Shaping a minibinder against Spx

A tryptophan in the C-terminal helix of the target lay at the heart of the site, where all four helices of an 84-residue minibinder reached it. The target was the transcriptional regulator Spx from Lactococcus taiwanensis. Every structure and binding outcome described here came from computation, not from measurement.

Target sequence: MIKLYLTSSCGSCRKARKWLIDNQLEYQEINLATGLNRASLIEILSLTEGGTGDILSVQSDLYKELNLDFSKMRLEQFLKTIEAYPLLLKRPIIIDENNIQVGFNEDDIRKFLPREFREIQRSGAYSVFLKQWLESLA

Starting binder sequence: NPHIDALREQMGNFKDDPVLRRSAELMLFHAEHGGDVNAFSRREQKEFLRHTKIALANLGSEVSGRQRRKLKRVIAELEAALAA

In silico complex, binder last:
């Protein structure tokens, strides 16, 4: 199951949503401000390569206002802080069982396609068949 | 029908890709039945809708404008049939 963590006022989030819908992918939409819990945060972190640094929005006004040193923060304190201030996270965050994407990248998001559909754009035989099928129609 | 014969002859090109082969099978069935989406079962209509939408999203820029309009028309017909 794909999970899309987003906020309502987020352009990259709208692009990610549109891409998932256009590719007919089943997904769960989760508002960061209201729907993030500890279990979800642990799941997200388990998929990162760089840990907490991959998902923190260090340029946000909220980050600057809190004036916390996340580099010295232990995991438990980090989890409690994000539970209190979920908007410290970058958005969108897109995960499945094996993959994470932070932000929207049109090429990288293709890793969420089912394996069977990843090659459709590269199949010349399928493209030819599609065109000939369309020509067969009135 | 030469158009349908041409499609049948190409089915061997998909023997090693089950999903693309299934997509091609649904398109061939559609053409063989006069382009009538009601020839499909309800399950097959849902399946064909999924495949045609994915084709539009990923190959829509590679087909002609006329071909793209035909593809959108088939999608609309499937959506209407499933809504009934």
């Amino acid at each position: 199951m794909i999970k899309l963590y987003l906020t309502s006022s987020c352009g990259s989030c709208r692009k990610a949503r549109k891409w998932l819908i256009d590719n007919q992918l089943e997904y769960q939409e989760i508002n960061l401000a209201t729907g993030l819990n500890r279990a979800s945060l642990i799941e997200i972190l388990s998929l990162t390569e760089g840990g907490t640094g991959d998902i923190l929005s260090v340029q946000s006004d909220l980050y600057k206002e809190l004036n916390l040193d996340f580099s010295k923060m232990r995991l438990e304190q980090f989890l409690k802080t994000i539970e209190a201030y979920p908007l410290l996270l970058k958005r969108p965050i897109i995960i499945d069982e094996n993959n994470i994407q932070v932000g929207f990248n049109e090429d990288d998001i293709r890793k969420f396609l089912p394996r069977e559909f990843r090659e459709i754009q590269r199949s010349g035989a399928y493209s030819v068949f599609l065109k000939q099928w369309l020509e067969s129609l009135a | 029908n030469p158009h349908i014969d041409a499609l049948r002859e190409q089915m061997g090109n998909f023997k090693d890709d089950p999903v693309l082969r299934r997509s091609a099978e649904l398109m061939l069935f559609h053409a063989e039945h006069g382009g009538d989406v009601n020839a499909f079962s309800r399950r097959e209509q849902k399946e064909f809708l999924r495949h045609t939408k994915i084709a539009l999203a990923n190959l829509g820029s590679e087909v002609s404008g006329r071909q793209r309009r035909k593809l959108k028309r088939v999608i609309a017909e499937l959506e209407a049939a499933l809504a009934a």

Replacements were made only in the binder. Residues numbered above 84 belong to the target, and lower-numbered ones belong to the binder unless stated otherwise.

The tryptophan, W133, shared a largely hydrophobic surface with Y126, F129, L130 and L134. In the starting model, binder helices 1 and 2 covered Y126 and F129, and helix 4 lay against L134. Helix 3 ran past F117 toward a polar patch formed by the target's D22, N23, Q24 and R110. This design served as the running best when the steps began.

The first step combined D17P, in the loop before helix 2, with L20M in that helix, and was predicted to be harmless. L20 had rested against I120 and Y126. Methionine, also hydrophobic but more flexible, kept both and reached E119 and S123, while the proline only grazed E116. The wider reach brought no gain, and the running best was unchanged.

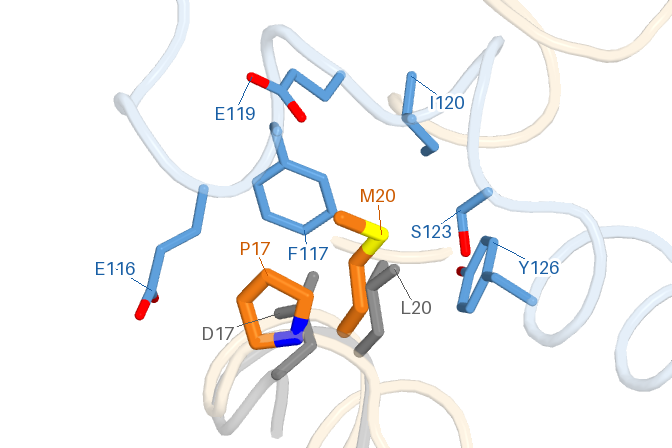
L20M and D17P beside target E116, E119, I120, S123 and Y126, with old side chains gray, new ones orange and target residues blue. In every panel, a dashed line is a polar contact in that particular model; some don't hold up in repeat predictions, and the text doesn't count them.

With M27S in helix 2 and K53N in helix 3, computed binding went up greatly. K53 had lain against the target's Q24, whereas asparagine hydrogen-bonded to the target's N23 and R110. An uncharged amide can both donate and accept hydrogen bonds, which probably suited these partners. Serine at 27 gave up L130 but kept F129, W133 and the backbone hydrogen bond to W133. The credit could not be divided, and both replacements entered the running best.

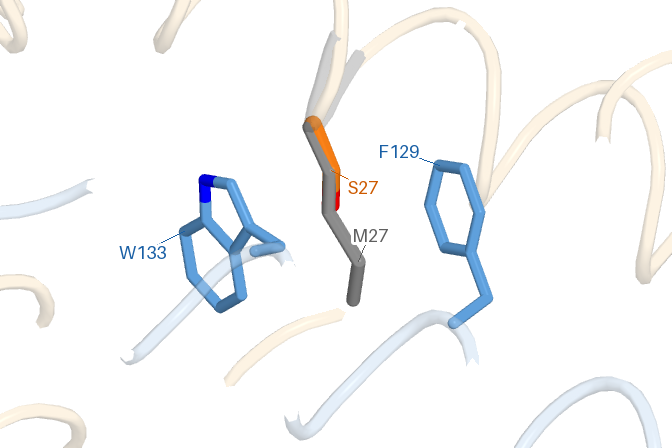
M27S beside target F129 and W133, with the old binder laid onto the new pose.

L20I, together with A83V in helix 4, was predicted to be harmful. Isoleucine kept I120 and Y126 but lost the contact leucine now made with Q121, and V19 slipped off I120. Branching next to the backbone may have fitted this spot poorly. Position 83 only brushed the target's K18 in either form. Neither replacement was kept.

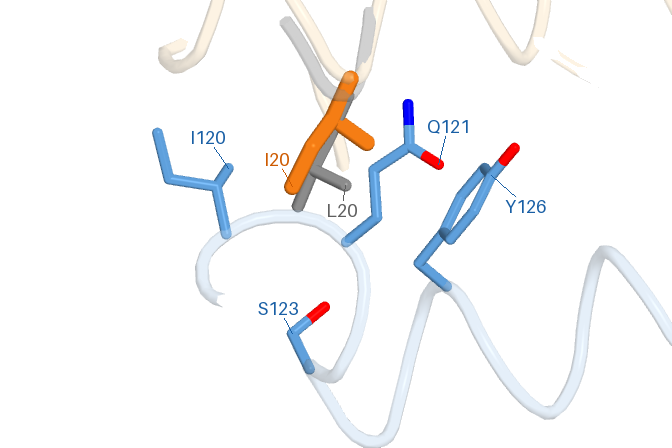
L20I among target I120, Q121, S123 and Y126.

Computed binding went down steeply after L56F in helix 3 and E79Q in helix 4. Phenylalanine lay against R110 as leucine had, and the glutamine gained a hydrogen bond to E106, but H51 lost its hydrogen bond to Q121. The larger ring may have nudged helix 3 out of place, although the contacts did not establish this. The pair was discarded.

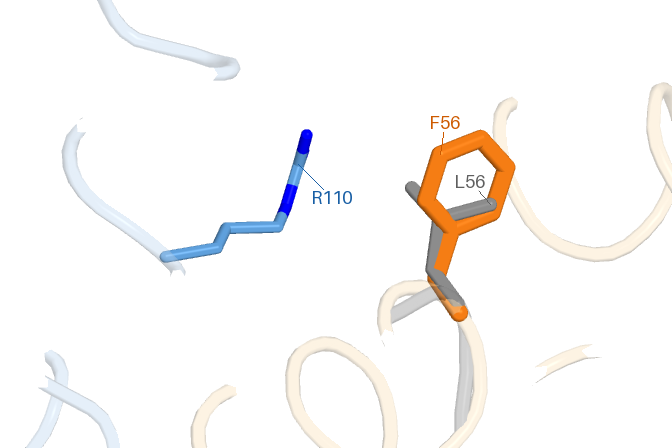
L56F next to target R110.

A31S in helix 2 and R73K in helix 4 left computed binding about level. The serine hydroxyl formed a hydrogen bond with S136, which alanine had only skimmed, while the shorter lysine lost arginine's bond to the backbone of A138. The effects may have cancelled, or both may have been small. The running best stood.

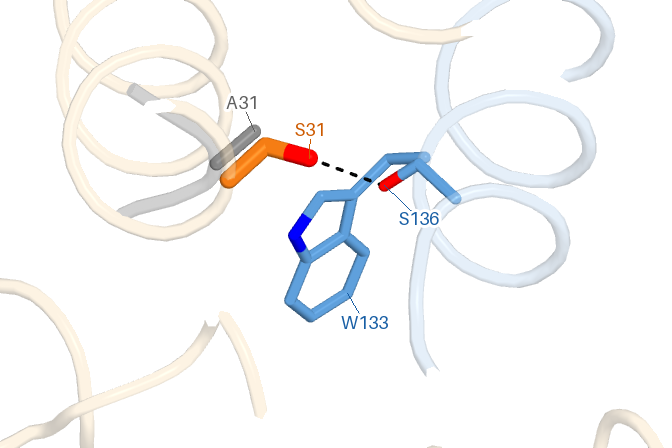
A31S near target W133 and S136.

The next step paired R21Y in helix 2 with the reversal N53K, and was predicted to be very harmful. Position 21 had no lasting contact before or after. Lysine returned to the target's Q24, abandoning the hydrogen bonds to the target's N23 and R110, and the pose shifted. Position 53 was therefore the likelier cause, and asparagine stayed.

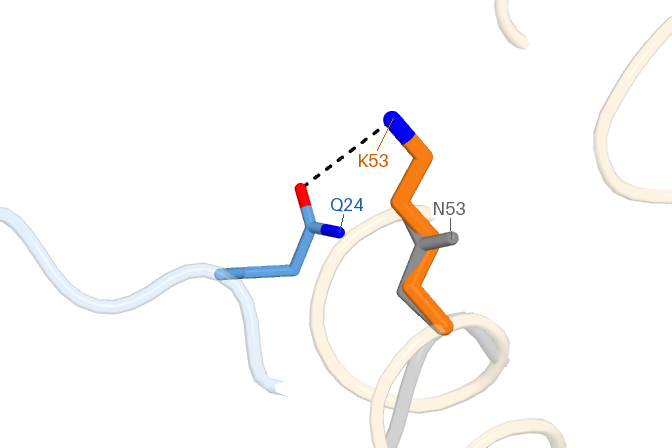
N53K and target Q24, with the old binder laid onto the new pose.

Two replacements in helix 3, E47D and I54M, were predicted to be harmless. Aspartate gained a hydrogen bond to the target's Q24. Methionine held the hydrophobic L113 and F117 but let go of R118 and Q121, and N58 lost R122. With no net gain from this exchange, neither was adopted.

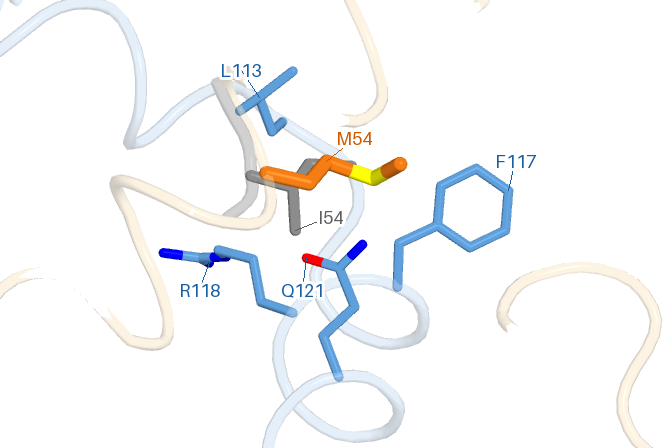
I54M beside target L113, F117, R118 and Q121.

When A24D in helix 2 accompanied L56F, computed binding went down sharply. Both positions kept their partners, F129 and R110 respectively, but V19, L20 and S23 each lost a contact. Pressing a carboxylate against the ring of F129 probably cost it favorable hydration. L56F had now appeared in two large losses, however, so either replacement could have been responsible. Both were dropped.

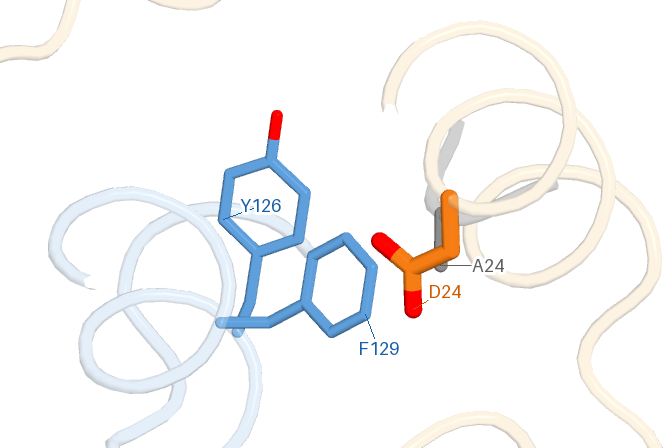
A24D beside target Y126 and F129.

N53K returned alongside Q67E in helix 4, and the prediction was again very harmful. Glutamate settled against K131 and L134, which glutamine had only grazed. Lysine once more traded the asparagine's hydrogen bonds for contact with the target's Q24. Similar losses with two different companions strengthened the case for N53, which remained in place.

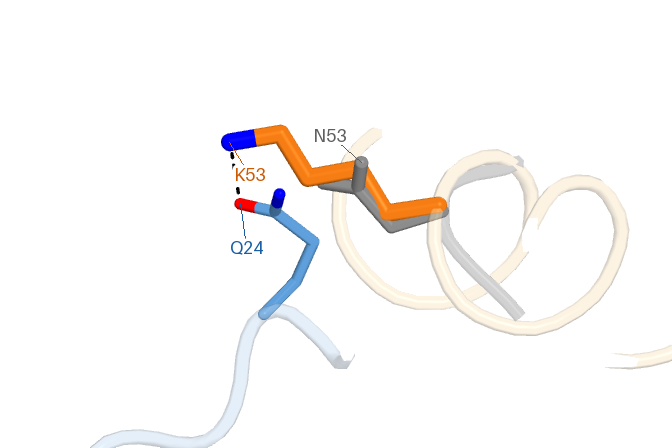
N53K near target Q24, with the old binder superimposed on the new pose.

I54V and L59S, both in helix 3, were predicted to be helpful. Valine, one carbon smaller than isoleucine, kept L113, F117, R118 and Q121. L59 had by now been making only glancing contact with L130, and serine made no lasting contact. Nearby, H51 regained F117, and loop residues E62 and V63 engaged K131. Trimming the side chains may have let the binder settle more closely, though neither was tested alone. This became the running best.

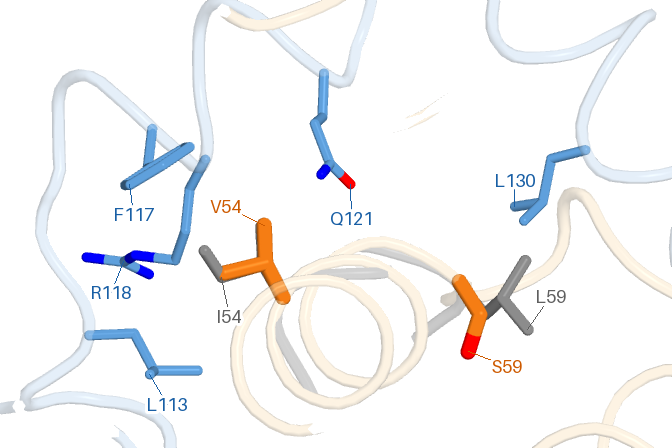
I54V and L59S with target L113, F117, R118, Q121 and L130.

Computed binding went far down with K46Y and N53D in helix 3. K46 had lain against the target's D22 and Q24, and N53 against the target's W19, N23 and R110. Neither new residue held a contact. Aspartate matches asparagine in size, but it lacks the amide's hydrogen-bond donor and may have been repelled by the target's D22. Losing the lysine's positive charge there could also have mattered. The pair was rejected.

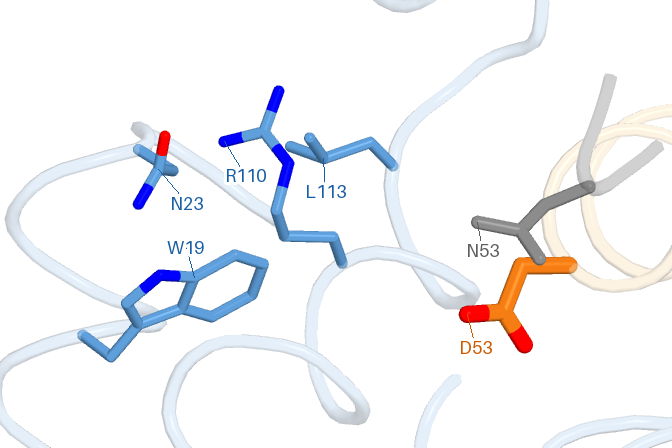
N53D near target W19, N23, R110 and L113.

F14K in helix 1 and N58F in helix 3 together were predicted to do great harm. F14 had covered A125, Y126 and F129, whereas lysine merely brushed A125. N58 had hydrogen-bonded to R122 and the backbone of R118, which a phenylalanine side chain cannot do, and the ring lay on L113, F117 and Q121 instead. Either the lost aromatic packing or the lost bonds could explain the result, and neither replacement was retained.

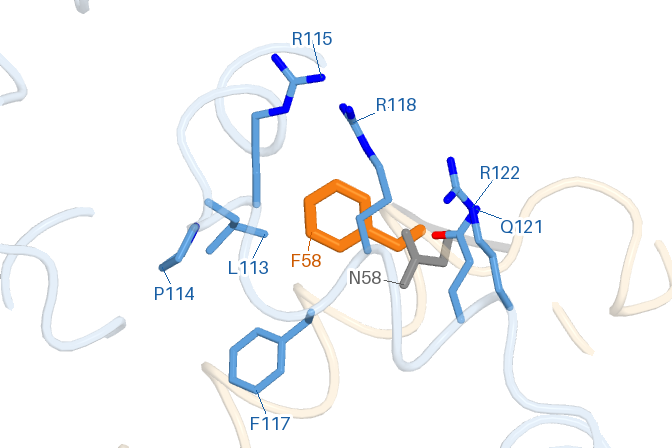
N58F among target L113, F117, R118, Q121 and R122.

Another step tried L20I, this time with R50S in helix 3, and computed binding went down heavily. Isoleucine again missed Q121. The long arginine had stretched along F117 and the target's N23, both of which serine could scarcely reach. That loss may explain why the fall exceeded the earlier one with L20I. The running best stayed as it was.

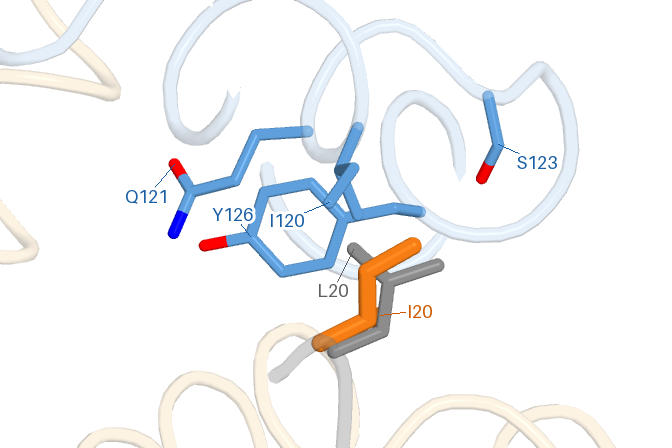
L20I beside target I120, Q121, S123 and Y126.

L20F with F48A in helix 3 was predicted to be strongly harmful. Phenylalanine at 20 kept I120 and Y126 but not Q121, and S23 moved its hydrogen bond from Q121 to Y126. At 48, removing the ring removed the contact with W133, probably leaving a gap beside the tryptophan. The variant was set aside.

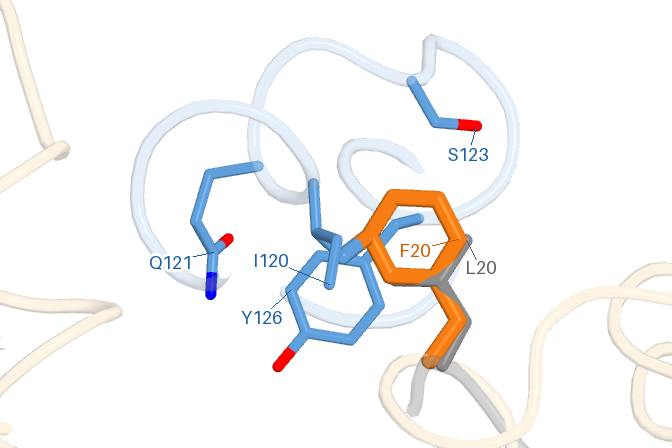
L20F with target I120, Q121, S123 and Y126.

After H30V in helix 2 and V54E in helix 3, computed binding went down drastically. The binder could not be placed reliably, so only the old contacts offered clues. H30 had hydrogen-bonded to W133 and rested against it and L137, and valine has no polar side-chain atom for such a bond. Glutamate would have put a charge against L113 and F117. Neither was carried forward.

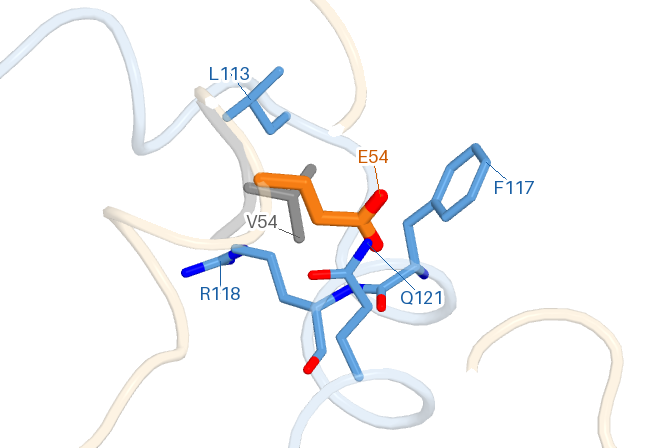
V54E near target L113, F117, R118 and Q121, with the variant laid onto the earlier design's pose.

The conservative replacements D17E in the first loop and L82I in helix 4 made little difference to computed binding. The longer glutamate reached I120, while isoleucine loosened leucine's contact with the target's D22. These peripheral positions seemed to tolerate similar side chains, and the running best was left alone.

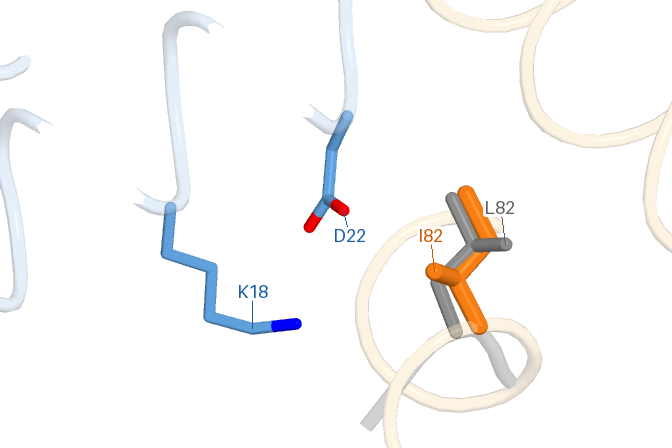
L82I near target K18 and D22.

L7S in helix 1 and L82Q in helix 4 were predicted to be severely harmful. No dependable pose emerged. L7 had lain across F129, Q132 and W133, which a small polar serine would probably cover poorly. L82 had touched only the target's D22, making L7S the more plausible cause, though this was not isolated. Both leucines stayed.

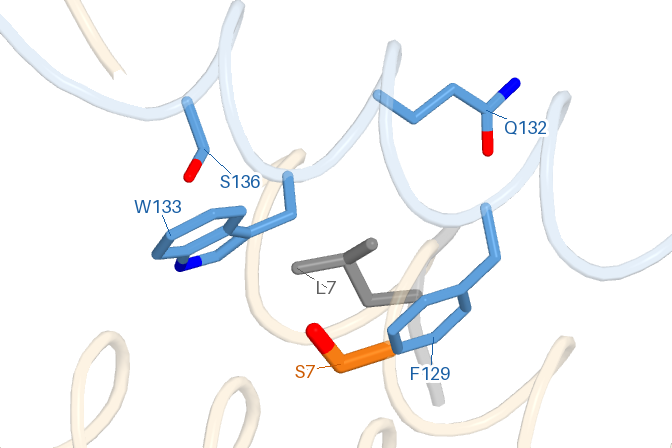
L7S near target F129, Q132, W133 and S136, with the variant laid onto the earlier design's pose.

Q10L in helix 1 and the reversal S27M sent computed binding down. Leucine added V128 and Q132 to the existing contact with F129, and methionine regained L130, but S23 exchanged its hydrogen bond to Q121 for one to Y126. The extra bulk may have displaced helix 2, outweighing the added packing. The pair was not kept.

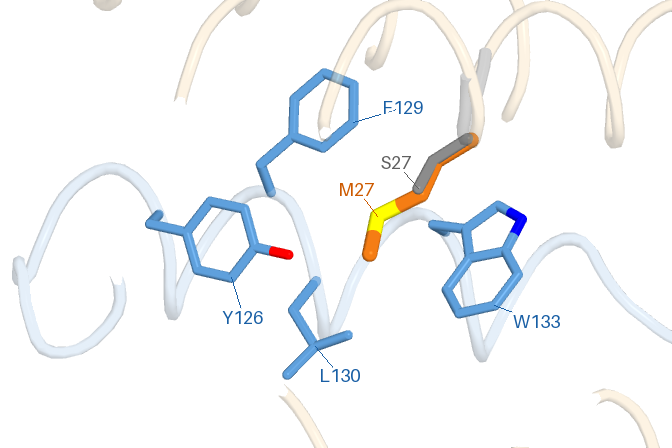
S27M among target Y126, F129, L130 and W133.

With N53E and L82R, computed binding went down by a wide margin. Neither new side chain held a contact, and L49 also came away from the target's D22 and N23. Glutamate offered no salt bridge to R110 despite its charge. Lysine, aspartate and glutamate had all lost the asparagine's hydrogen bonds, suggesting that the site preferred a short neutral amide. The running best did not change.

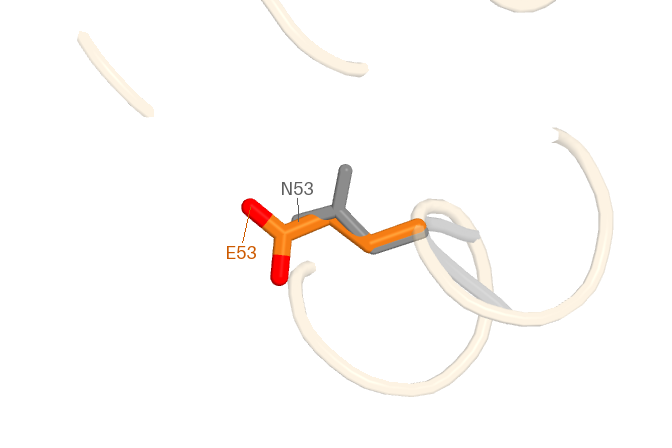
N53E with the old binder laid onto the new pose and no target residue close enough to be drawn.

The best design overall carried M27S, K53N, I54V and L59S. Its computed binding was far above that of the start, and its interface was predicted with confidence.

Final binder sequence: NPHIDALREQMGNFKDDPVLRRSAELSLFHAEHGGDVNAFSRREQKEFLRHTNVALANSGSEVSGRQRRKLKRVIAELEAALAA

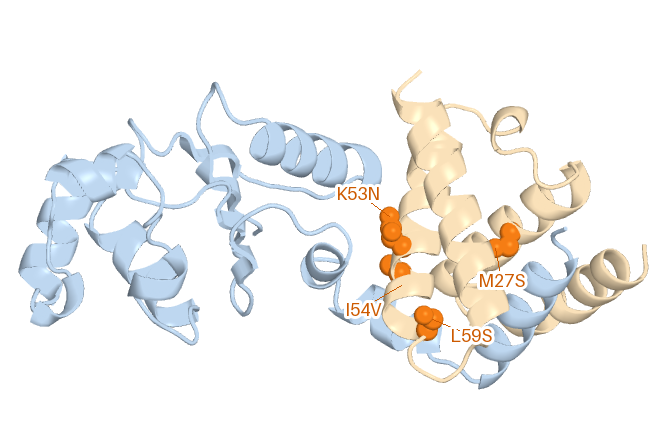
The final complex, with the target pale blue, the binder pale orange and side chains that differ from the start as orange spheres.

Because replacements came in pairs, the preference of each position remained an inference. The predictions favored hydrophobic cover for the target's Y126, F129 and W133, supplied by binder L7, F14, L20 and F48, with H30 hydrogen-bonding to the tryptophan. Position 20 accepted leucine or methionine, whereas variants with isoleucine or phenylalanine fared worse. Small residues were favored at 24 and 27, against F129.

Along helix 3, the predictions most consistently favored asparagine at 53, bridging the target's N23 and R110. They also favored a compact hydrophobic residue at 54 against L113 and F117, asparagine at 58 for R118 and R122, a long side chain at 50 and a small one at 59. They counted against a charge at 53, an aromatic ring at 56, charged residues on the hydrophobic patches, and bulk added merely to touch more of the target.